Mutating a nanobody against a thioredoxin family protein

The target was a thioredoxin family protein from a Bacteroidales bacterium.

Target sequence: MEVANSPSVNADSSAPTITVTDGKPVVVDFSASWCPPCQQLKPIFASLTKEFEGRVTMVTVDVDENSDMAAKFDVHSIPTLIFFDANGSQQDRLEGFVPEDVLRSRIENLLNSPN

Starting nanobody, numbered sequentially along the chain: QVQLQESGGGLVQAGGSLRLSCAASAAIFRNNVMGWYRQAPGKERAAAAAADYDGSTVAADSVKGRFTISRDNAKNTVYLQMNSLKPEDTAVYYCAAGSIRDYTPRYWGQGTQVTVSS

Structure prediction before any mutation:
């Protein structure tokens, strides 16, 4: 018997999720404008956004403008990167600045993970 | 008591320069990101520049290349060198100190007025 249809219960007691509408994994960069390491990450994130265009949705969220979202995902330091699979479930999390090769590897892991 | 003290504001002609200073107590200065926010007339306070204790910096896109932030750890003072000033730089400039984890300001100065005439 296959469990093809998990009920859409209120899962607020589990790890928070996002809504994914296009079937692509998502990487969220929680950032702010008054944050030197966030500024250092910015060109890296932009370059990888172009590299993975069409395969991964990559977005930057300003925590000063989106405090509810930062709170929802327990973001207490920035930059913080959270990796969501195509179903909107968290698969990975990085806190603090990371170099481009580290970030690329984690995106590739996200893409190669079985659902 | 005043924990952050700005100085160096004033009236300046467009194209000119000003240097803002902010002195802080050692307790505030030592473990915080230091920098400036600014508030133009009728606008909300916005980030201008910040310096982390390790020497890394950020400046808002609107001032990048024109404003330079620096720290003097011996004097517990942070400076904002403002070059090529434009009338849209007219604002109250607030020194701020904040968390090195989330970069949220926790201490504010009283502000210093910068007015750039055309």
């Amino acid at each position: 018997m296959e469990v093809a249809n998990s009920p859409s219960v209120n899962a607020d007691s589990s790890a928070p999720t996002i809504t994914v509408t296009d079937g692509k994994p998502v990487v969220v960069d929680f950032s702010a404008s008054w944050c030197p390491p966030c500024q250092q990450l910015k060109p890296i994130f932009a370059s990888l956004t172009k590299e993975f265009e069409g395969r991964v949705t990559m977005v930057t969220v300003d925590v000063d403008e989106n405090s509810d979202m930062a709170a929802k995902f327990d973001v207490h330091s920035i930059p913080t990167l959270i990796f969501f699979d195509a179903n909107g479930s968290q698969q990975d999390r990085l806190e603090g600045f990371v170099p481009e090769d580290v970030l690329r590897s984690r995106i590739e892991n996200l893409l190669n993970s079985p659902n | 008591q005043v924990q952050l003290q700005e100085s160096g504001g004033g009236l300046v002609q467009a194209g000119g320069s000003l240097r803002l200073s902010c002195a802080a107590s050692a307790a505030i200065f030592r473990n915080n990101v230091m920098g400036w926010y600014r508030q133009a007339p009728g606008k909300e306070r916005a980030a201008a520049a910040a310096a982390d204790y390790d020497g890394s910096t950020v400046a808002a896109d609107s001032v990048k290349g024109r404003f330079t932030i620096s720290r003097d750890n011996a004097k517990n003072t942070v400076y904002l060198q403002m070059n090529s000033l434009k009338p849209e730089d007219t604002a109250v400039y607030y020194c701020a100190a904040g968390s090195i984890r989330d970069y949220t300001p926790r201490y504010w100065g009283q502000g210093t007025q910068v007015t750039v005439s055309s």

All structures and changes in binding described here were computed, and none was checked by experiment.

The first trial made I28->L in the nanobody's CDR1 and I100->M in CDR3. Neither isoleucine had a steady contact with the target. The pair was predicted to strengthen binding and became the working design. The new side chains made no steady contact either, although binder V33 now also rested against target P36. The contacts did not explain how either mutation might have helped.

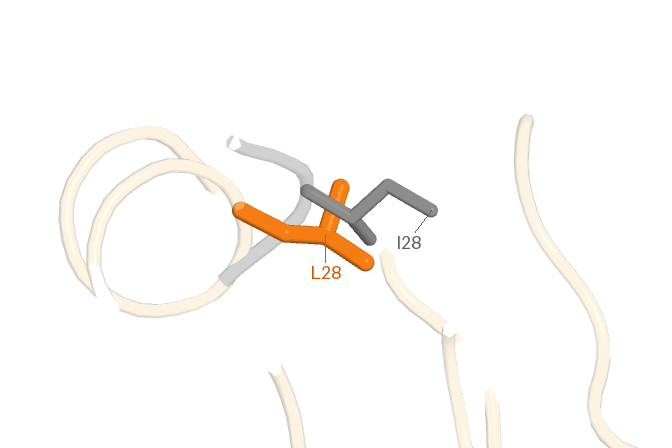
Binder I28->L, with no target residue near enough to draw; in the close-ups, old side chains are gray, new ones orange and target residues blue. The close-ups each come from a single predicted structure, whose polar contacts are dashed; the description keeps to bonds found in a majority of the models.

Trial 2 combined S56->N in CDR2 with Y103->L in CDR3. S56 only grazed target P36, whereas Y103 lay against target C35, P36, P37 and I78. The variant was predicted to bind far more weakly, and no reliable bound structure emerged. Losing the broad tyrosine ring seemed the likelier cause, though this trial could not separate the mutations.

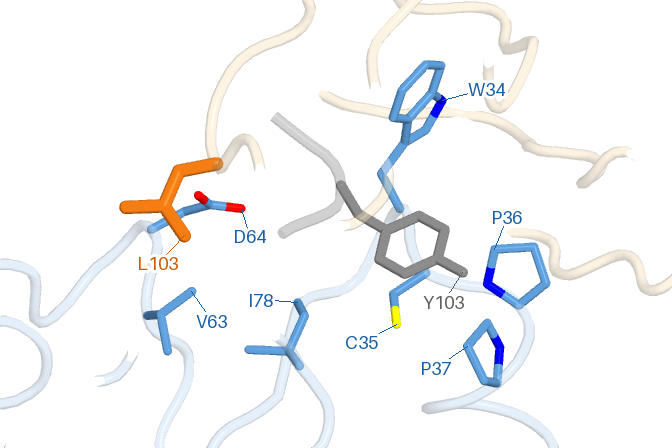
Binder Y103->L laid onto the earlier pose, near target W34, C35, P36, P37 and I78.

Trial 3 made G35->L in CDR1 and Y103->W. Binder G35 lightly touched target W34, and Y103 covered target C35 to P37 and I78. Together the mutations were predicted to be very damaging, leaving the complex without a dependable model. A leucine where glycine had no side chain may have crowded target W34, but the tryptophan's share was unknown.

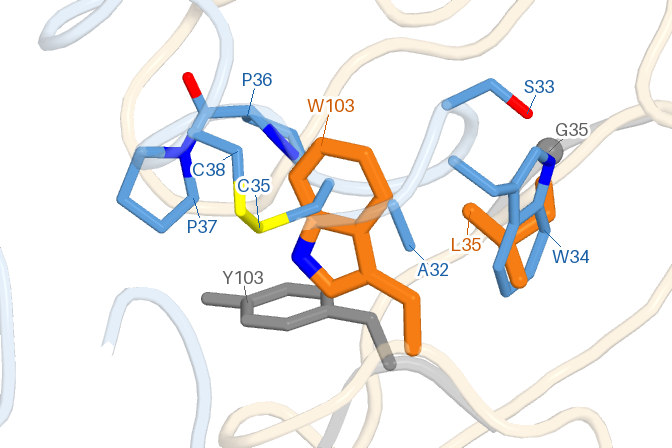
Binder Y103->W and G35->L laid onto the earlier pose, beside target A32 to C38.

Trial 4 tested Y103->I alone, replacing the ring that met target C35, P36, P37 and I78. This was predicted to weaken binding greatly, and the nanobody could not be placed with confidence. Hydrophobicity alone was evidently not enough: a short, branched side chain probably could not cover the surface that an aromatic ring did.

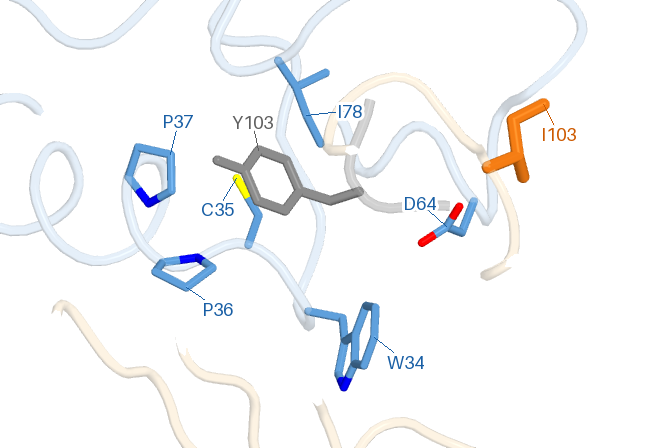
Binder Y103->I laid onto the earlier pose, near target W34, C35, P36, P37 and I78.

Trial 5 introduced N32->F in CDR1 and G98->F in CDR3. N32 had no lasting target contact, and G98 brushed target W34. The prediction was that the pair would be very harmful, with no trustworthy pose. A phenyl ring at 98 might have taken space needed by target W34, or either ring might have disturbed the binder's loops.

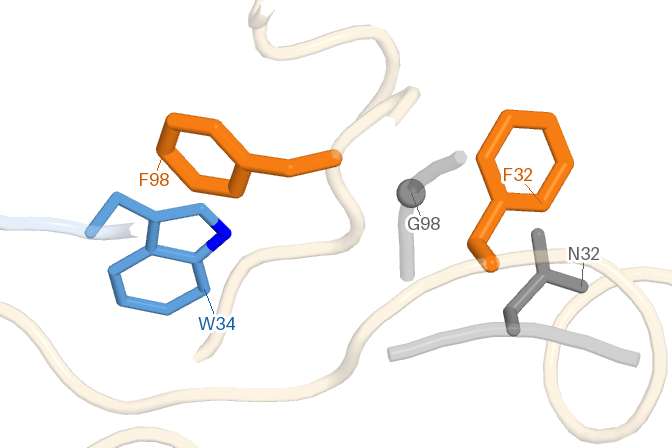
Binder G98->F and N32->F, with target W34.

In trial 6, V33->I and G35->D were made in CDR1. V33 sat against target W34 and P36, and G35 lay at the edge of W34. Binding was predicted to weaken sharply, and no convincing complex formed. Burying a carboxylate beside a tryptophan would be costly, although the extra bulk at 33 could also have mattered.

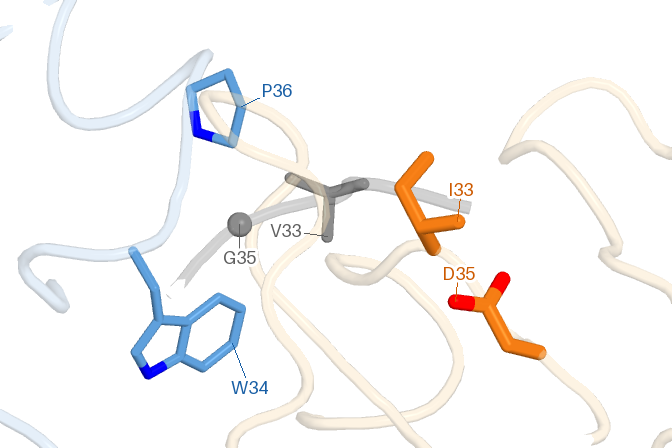
Binder V33->I and G35->D, with target W34 and P36.

Trial 7 paired D52->N in CDR2 with A97->L in CDR3. D52 leaned on target P36, while A97 just reached target W34. This variant was predicted to bind much more weakly, and its position on the target was uncertain. Asparagine preserves the shape of aspartate, so crowding by leucine was a plausible reason, but the lost charge could not be excluded.

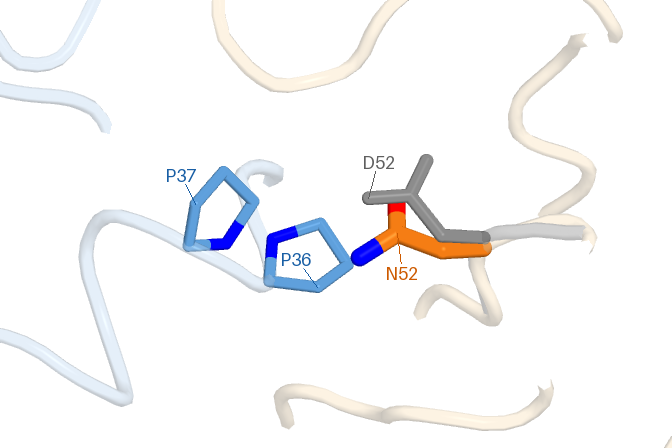
Binder D52->N laid onto the earlier pose, beside target P36 and P37.

Trial 8 returned to S56->N on its own, at the CDR2 serine that skimmed target P36. The mutation was predicted to be advantageous and joined the working design. N56 lightly touched both P36 and Q40 of the target. A longer polar side chain may have suited this rim of the interface, though such faint contacts were a thin explanation. The result also pointed to Y103->L as the problem in trial 2.

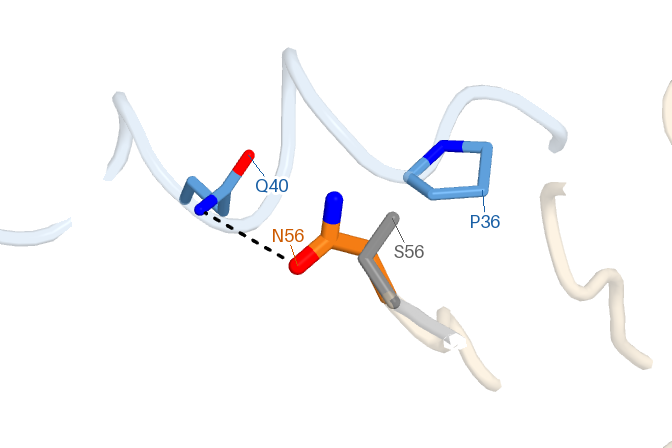
Binder S56->N, with target P36 and Q40.

Trial 9 made R101->Y in CDR3. In the working design, R101 lay against target H76 and formed a main-chain hydrogen bond with target I78. The substitution was predicted to be severely damaging, and no pose could be trusted. Tyrosine has the same backbone groups, so the side chain presumably mattered, perhaps because a long, flexible arginine let the loop settle against the target.

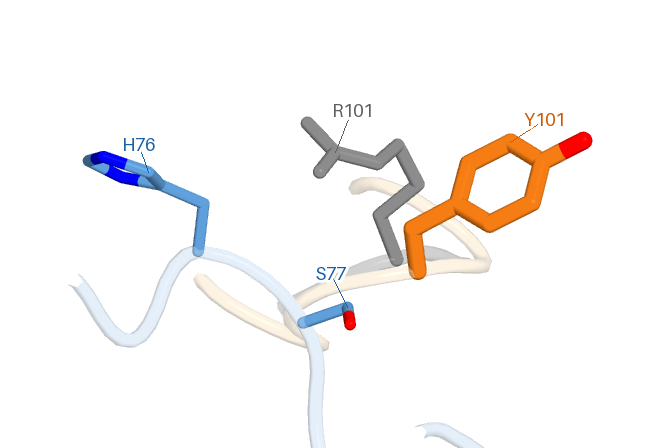
Binder R101->Y, with target H76 and S77.

Trial 10 made V58->T in CDR2, where valine nestled against target W34, C35, P36 and Q39. It was predicted to weaken binding. T58 gained a hydrogen bond to the backbone of target S33 and kept the other contacts except C35. Threonine is about the size of valine, so the new bond probably did not repay the cost of putting a hydroxyl into a largely nonpolar patch.

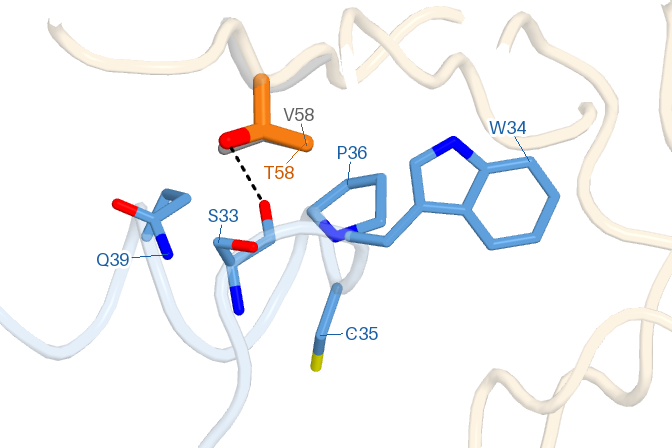
Binder V58->T, with target S33, W34, C35, P36 and Q39.

Trial 11 combined G35->Y with R101->T. Binder G35 had only a glancing contact with target W34, while R101 met target H76 and bonded to the backbone of I78. The pair was predicted to be highly harmful, and modelling gave no reliable arrangement. Both positions had appeared in earlier setbacks, so either crowding at 35 or loss of the arginine could have been responsible.

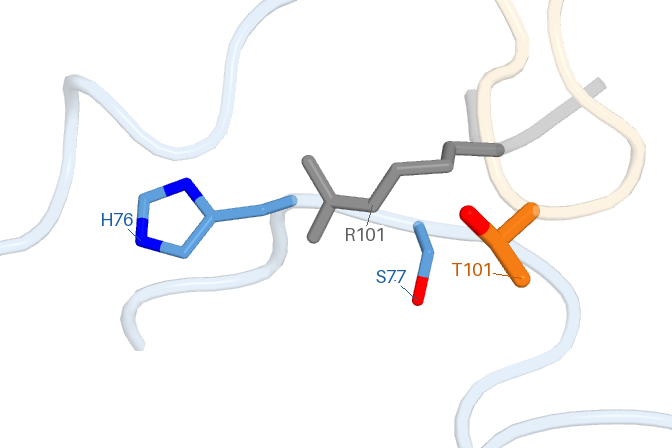
Binder R101->T, with target H76 and S77.

Trial 12 made Y103->W and P105->R in CDR3. Y103 rested on target C35, P36, P37 and I78, and P105 on target W34. The variant was predicted to bind more tightly and became the working design.

The pose shifted. W103 now lay against target W34, V63, S67, A70, V75, H76 and I78, hydrogen bonding to the backbone of V75 and pairing main chains with H76. R105 had no steady contact. Binder M100 came onto target W34, C35 and P37, while the framework lost its hold on target W34 through W36, A47 and A49. The indole probably suited this mostly nonpolar site, offering both a broad face and a hydrogen-bond donor, and removing proline may have freed the loop to reach it. Neither mutation could be credited alone, since W103 had fared differently alongside L35 and P105 in trial 3.

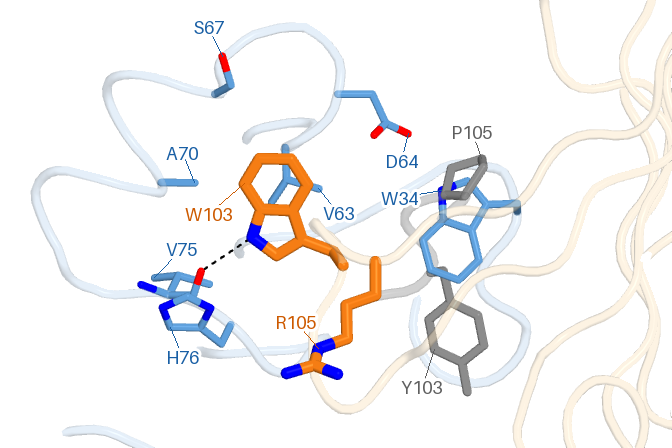
Binder Y103->W and P105->R, with the old binder laid onto the new pose, near target W34, V63, S67, A70, V75 and H76.

Trial 13 made V33->N in CDR1 and V58->M in CDR2. Both valines touched target W34 and P36, and V58 also reached Q39. A large loss of binding was predicted, with no well-defined complex. Asparagine added polarity and methionine added length, and either could have spoiled a snug nonpolar fit.

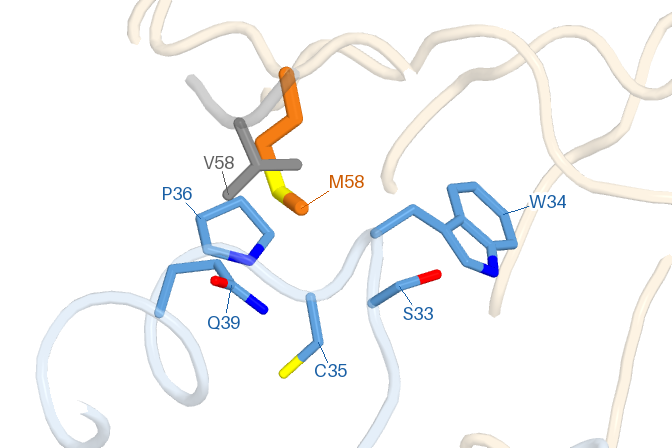
Binder V58->M, with target S33, W34, C35, P36 and Q39.

Trial 14 combined G98->D and W103->L in CDR3. G98 grazed target W34, while W103 filled the site between target W34, V63, A70 and V75. These mutations were predicted to weaken binding considerably. D98 pressed against target W34. L103 kept the main-chain bond to target H76 but lost S67, A70 and the hydrogen bond to V75. Binder R101 also lost its backbone bond to target S77, and binder D102 lost a hydrogen bond and packing with H76. Leucine probably underfilled the site, though the charge at 98 may have contributed.

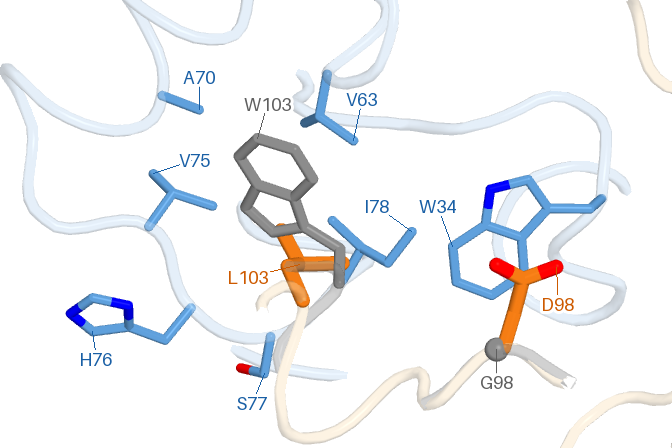
Binder W103->L and G98->D, with target W34, V63, A70, V75, H76, S77 and I78.

Trial 15 made N31->S in CDR1 and G98->N in CDR3. N31 had no steady target contact, and G98 was at the fringe of target W34. The pair was predicted to be tolerated, leaving binding about the same, and was not kept. S31 also stayed clear of the target. N98 settled against target W34, but binder Y37 and R106 lost contact with it, so gains and losses may have cancelled.

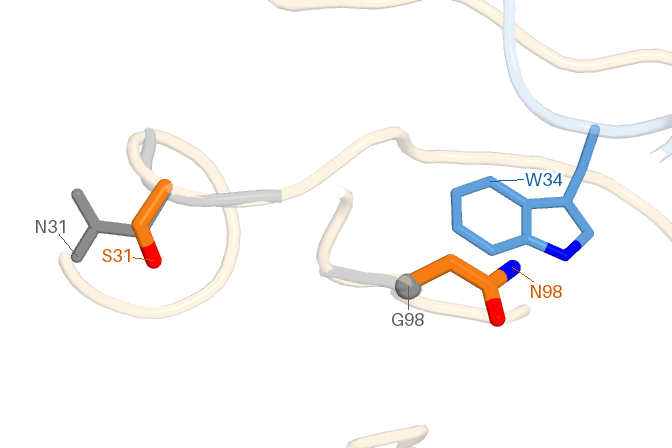
Binder G98->N and N31->S, with target W34.

Trial 16 paired G98->N with S99->D, at neighbouring CDR3 positions that both brushed target W34. This was predicted to be harmless but no real help, and the working design stood. N98 again met target W34, binder R106 again lost it, and D99 remained marginal. Position 99 was probably peripheral enough to accept a charge.

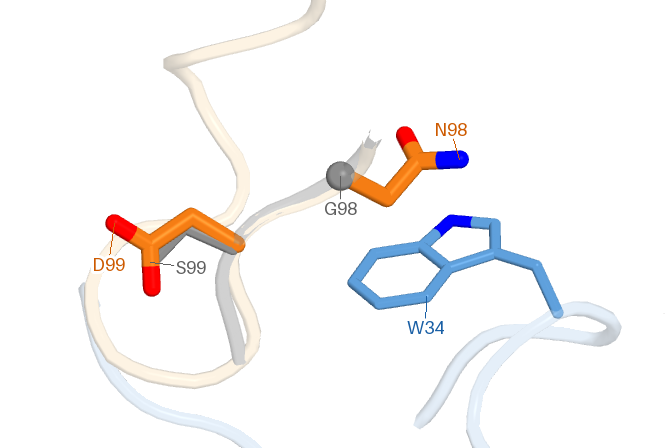
Binder G98->N and S99->D, with target W34.

Trial 17 made V33->W in CDR1 and R101->H in CDR3. V33 lay against target W34 and P36, and R101 paired its backbone with target S77. The variant was predicted to bind far more weakly and had no credible pose. Tryptophan may have been too large for the valine's space, and histidine may have been a poor substitute for arginine, but their effects could not be separated.

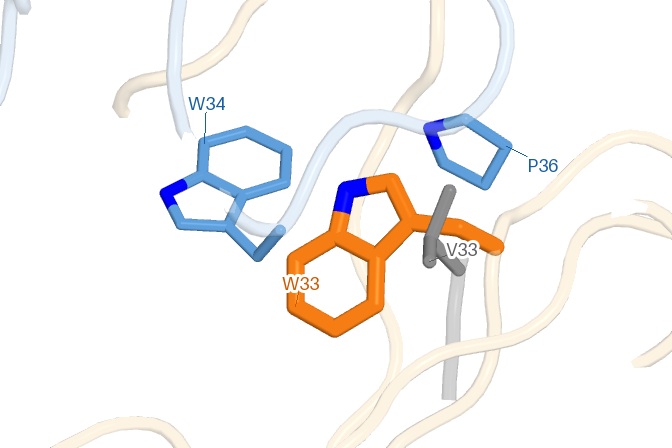
Binder V33->W, with target W34 and P36.

The best design overall came from trial 12. It carried I28->L, S56->N, I100->M, Y103->W and P105->R, had a confidently modelled interface, and was predicted to bind far more tightly than the starting nanobody.

Final sequence: QVQLQESGGGLVQAGGSLRLSCAASAALFRNNVMGWYRQAPGKERAAAAAADYDGNTVAADSVKGRFTISRDNAKNTVYLQMNSLKPEDTAVYYCAAGSMRDWTRRYWGQGTQVTVSS

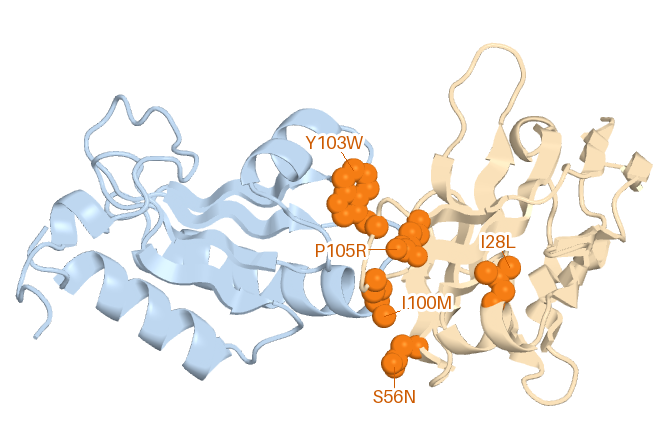
The final complex, with the target pale blue, the binder pale orange and side chains that differ from the start as orange spheres.

The predictions favor a binder that surrounds target W34 and P36 with close-fitting, mostly nonpolar side chains. Binder V33, Y37, A50, V58 and M100 did this, with D52 against target P36 and R106 both touching target W34 and forming a salt bridge with target D64. They also favor a CDR3 whose residues 100 to 103 pair backbones with target H76 to I78, with arginine at 101 and tryptophan at 103 reaching toward target V63, A70 and V75. That tryptophan was helpful in combination with arginine replacing proline at 105. At the rim, asparagine was preferred to serine at binder position 56.

The predictions argue against aliphatic residues at binder position 103, tyrosine at 101 and threonine at 58, even though that threonine added a hydrogen bond. Every variant that replaced binder V33 or G35, or put a large side chain at 97 or 98, also fared badly, but always with a second mutation, so keeping those positions small is more tentative advice.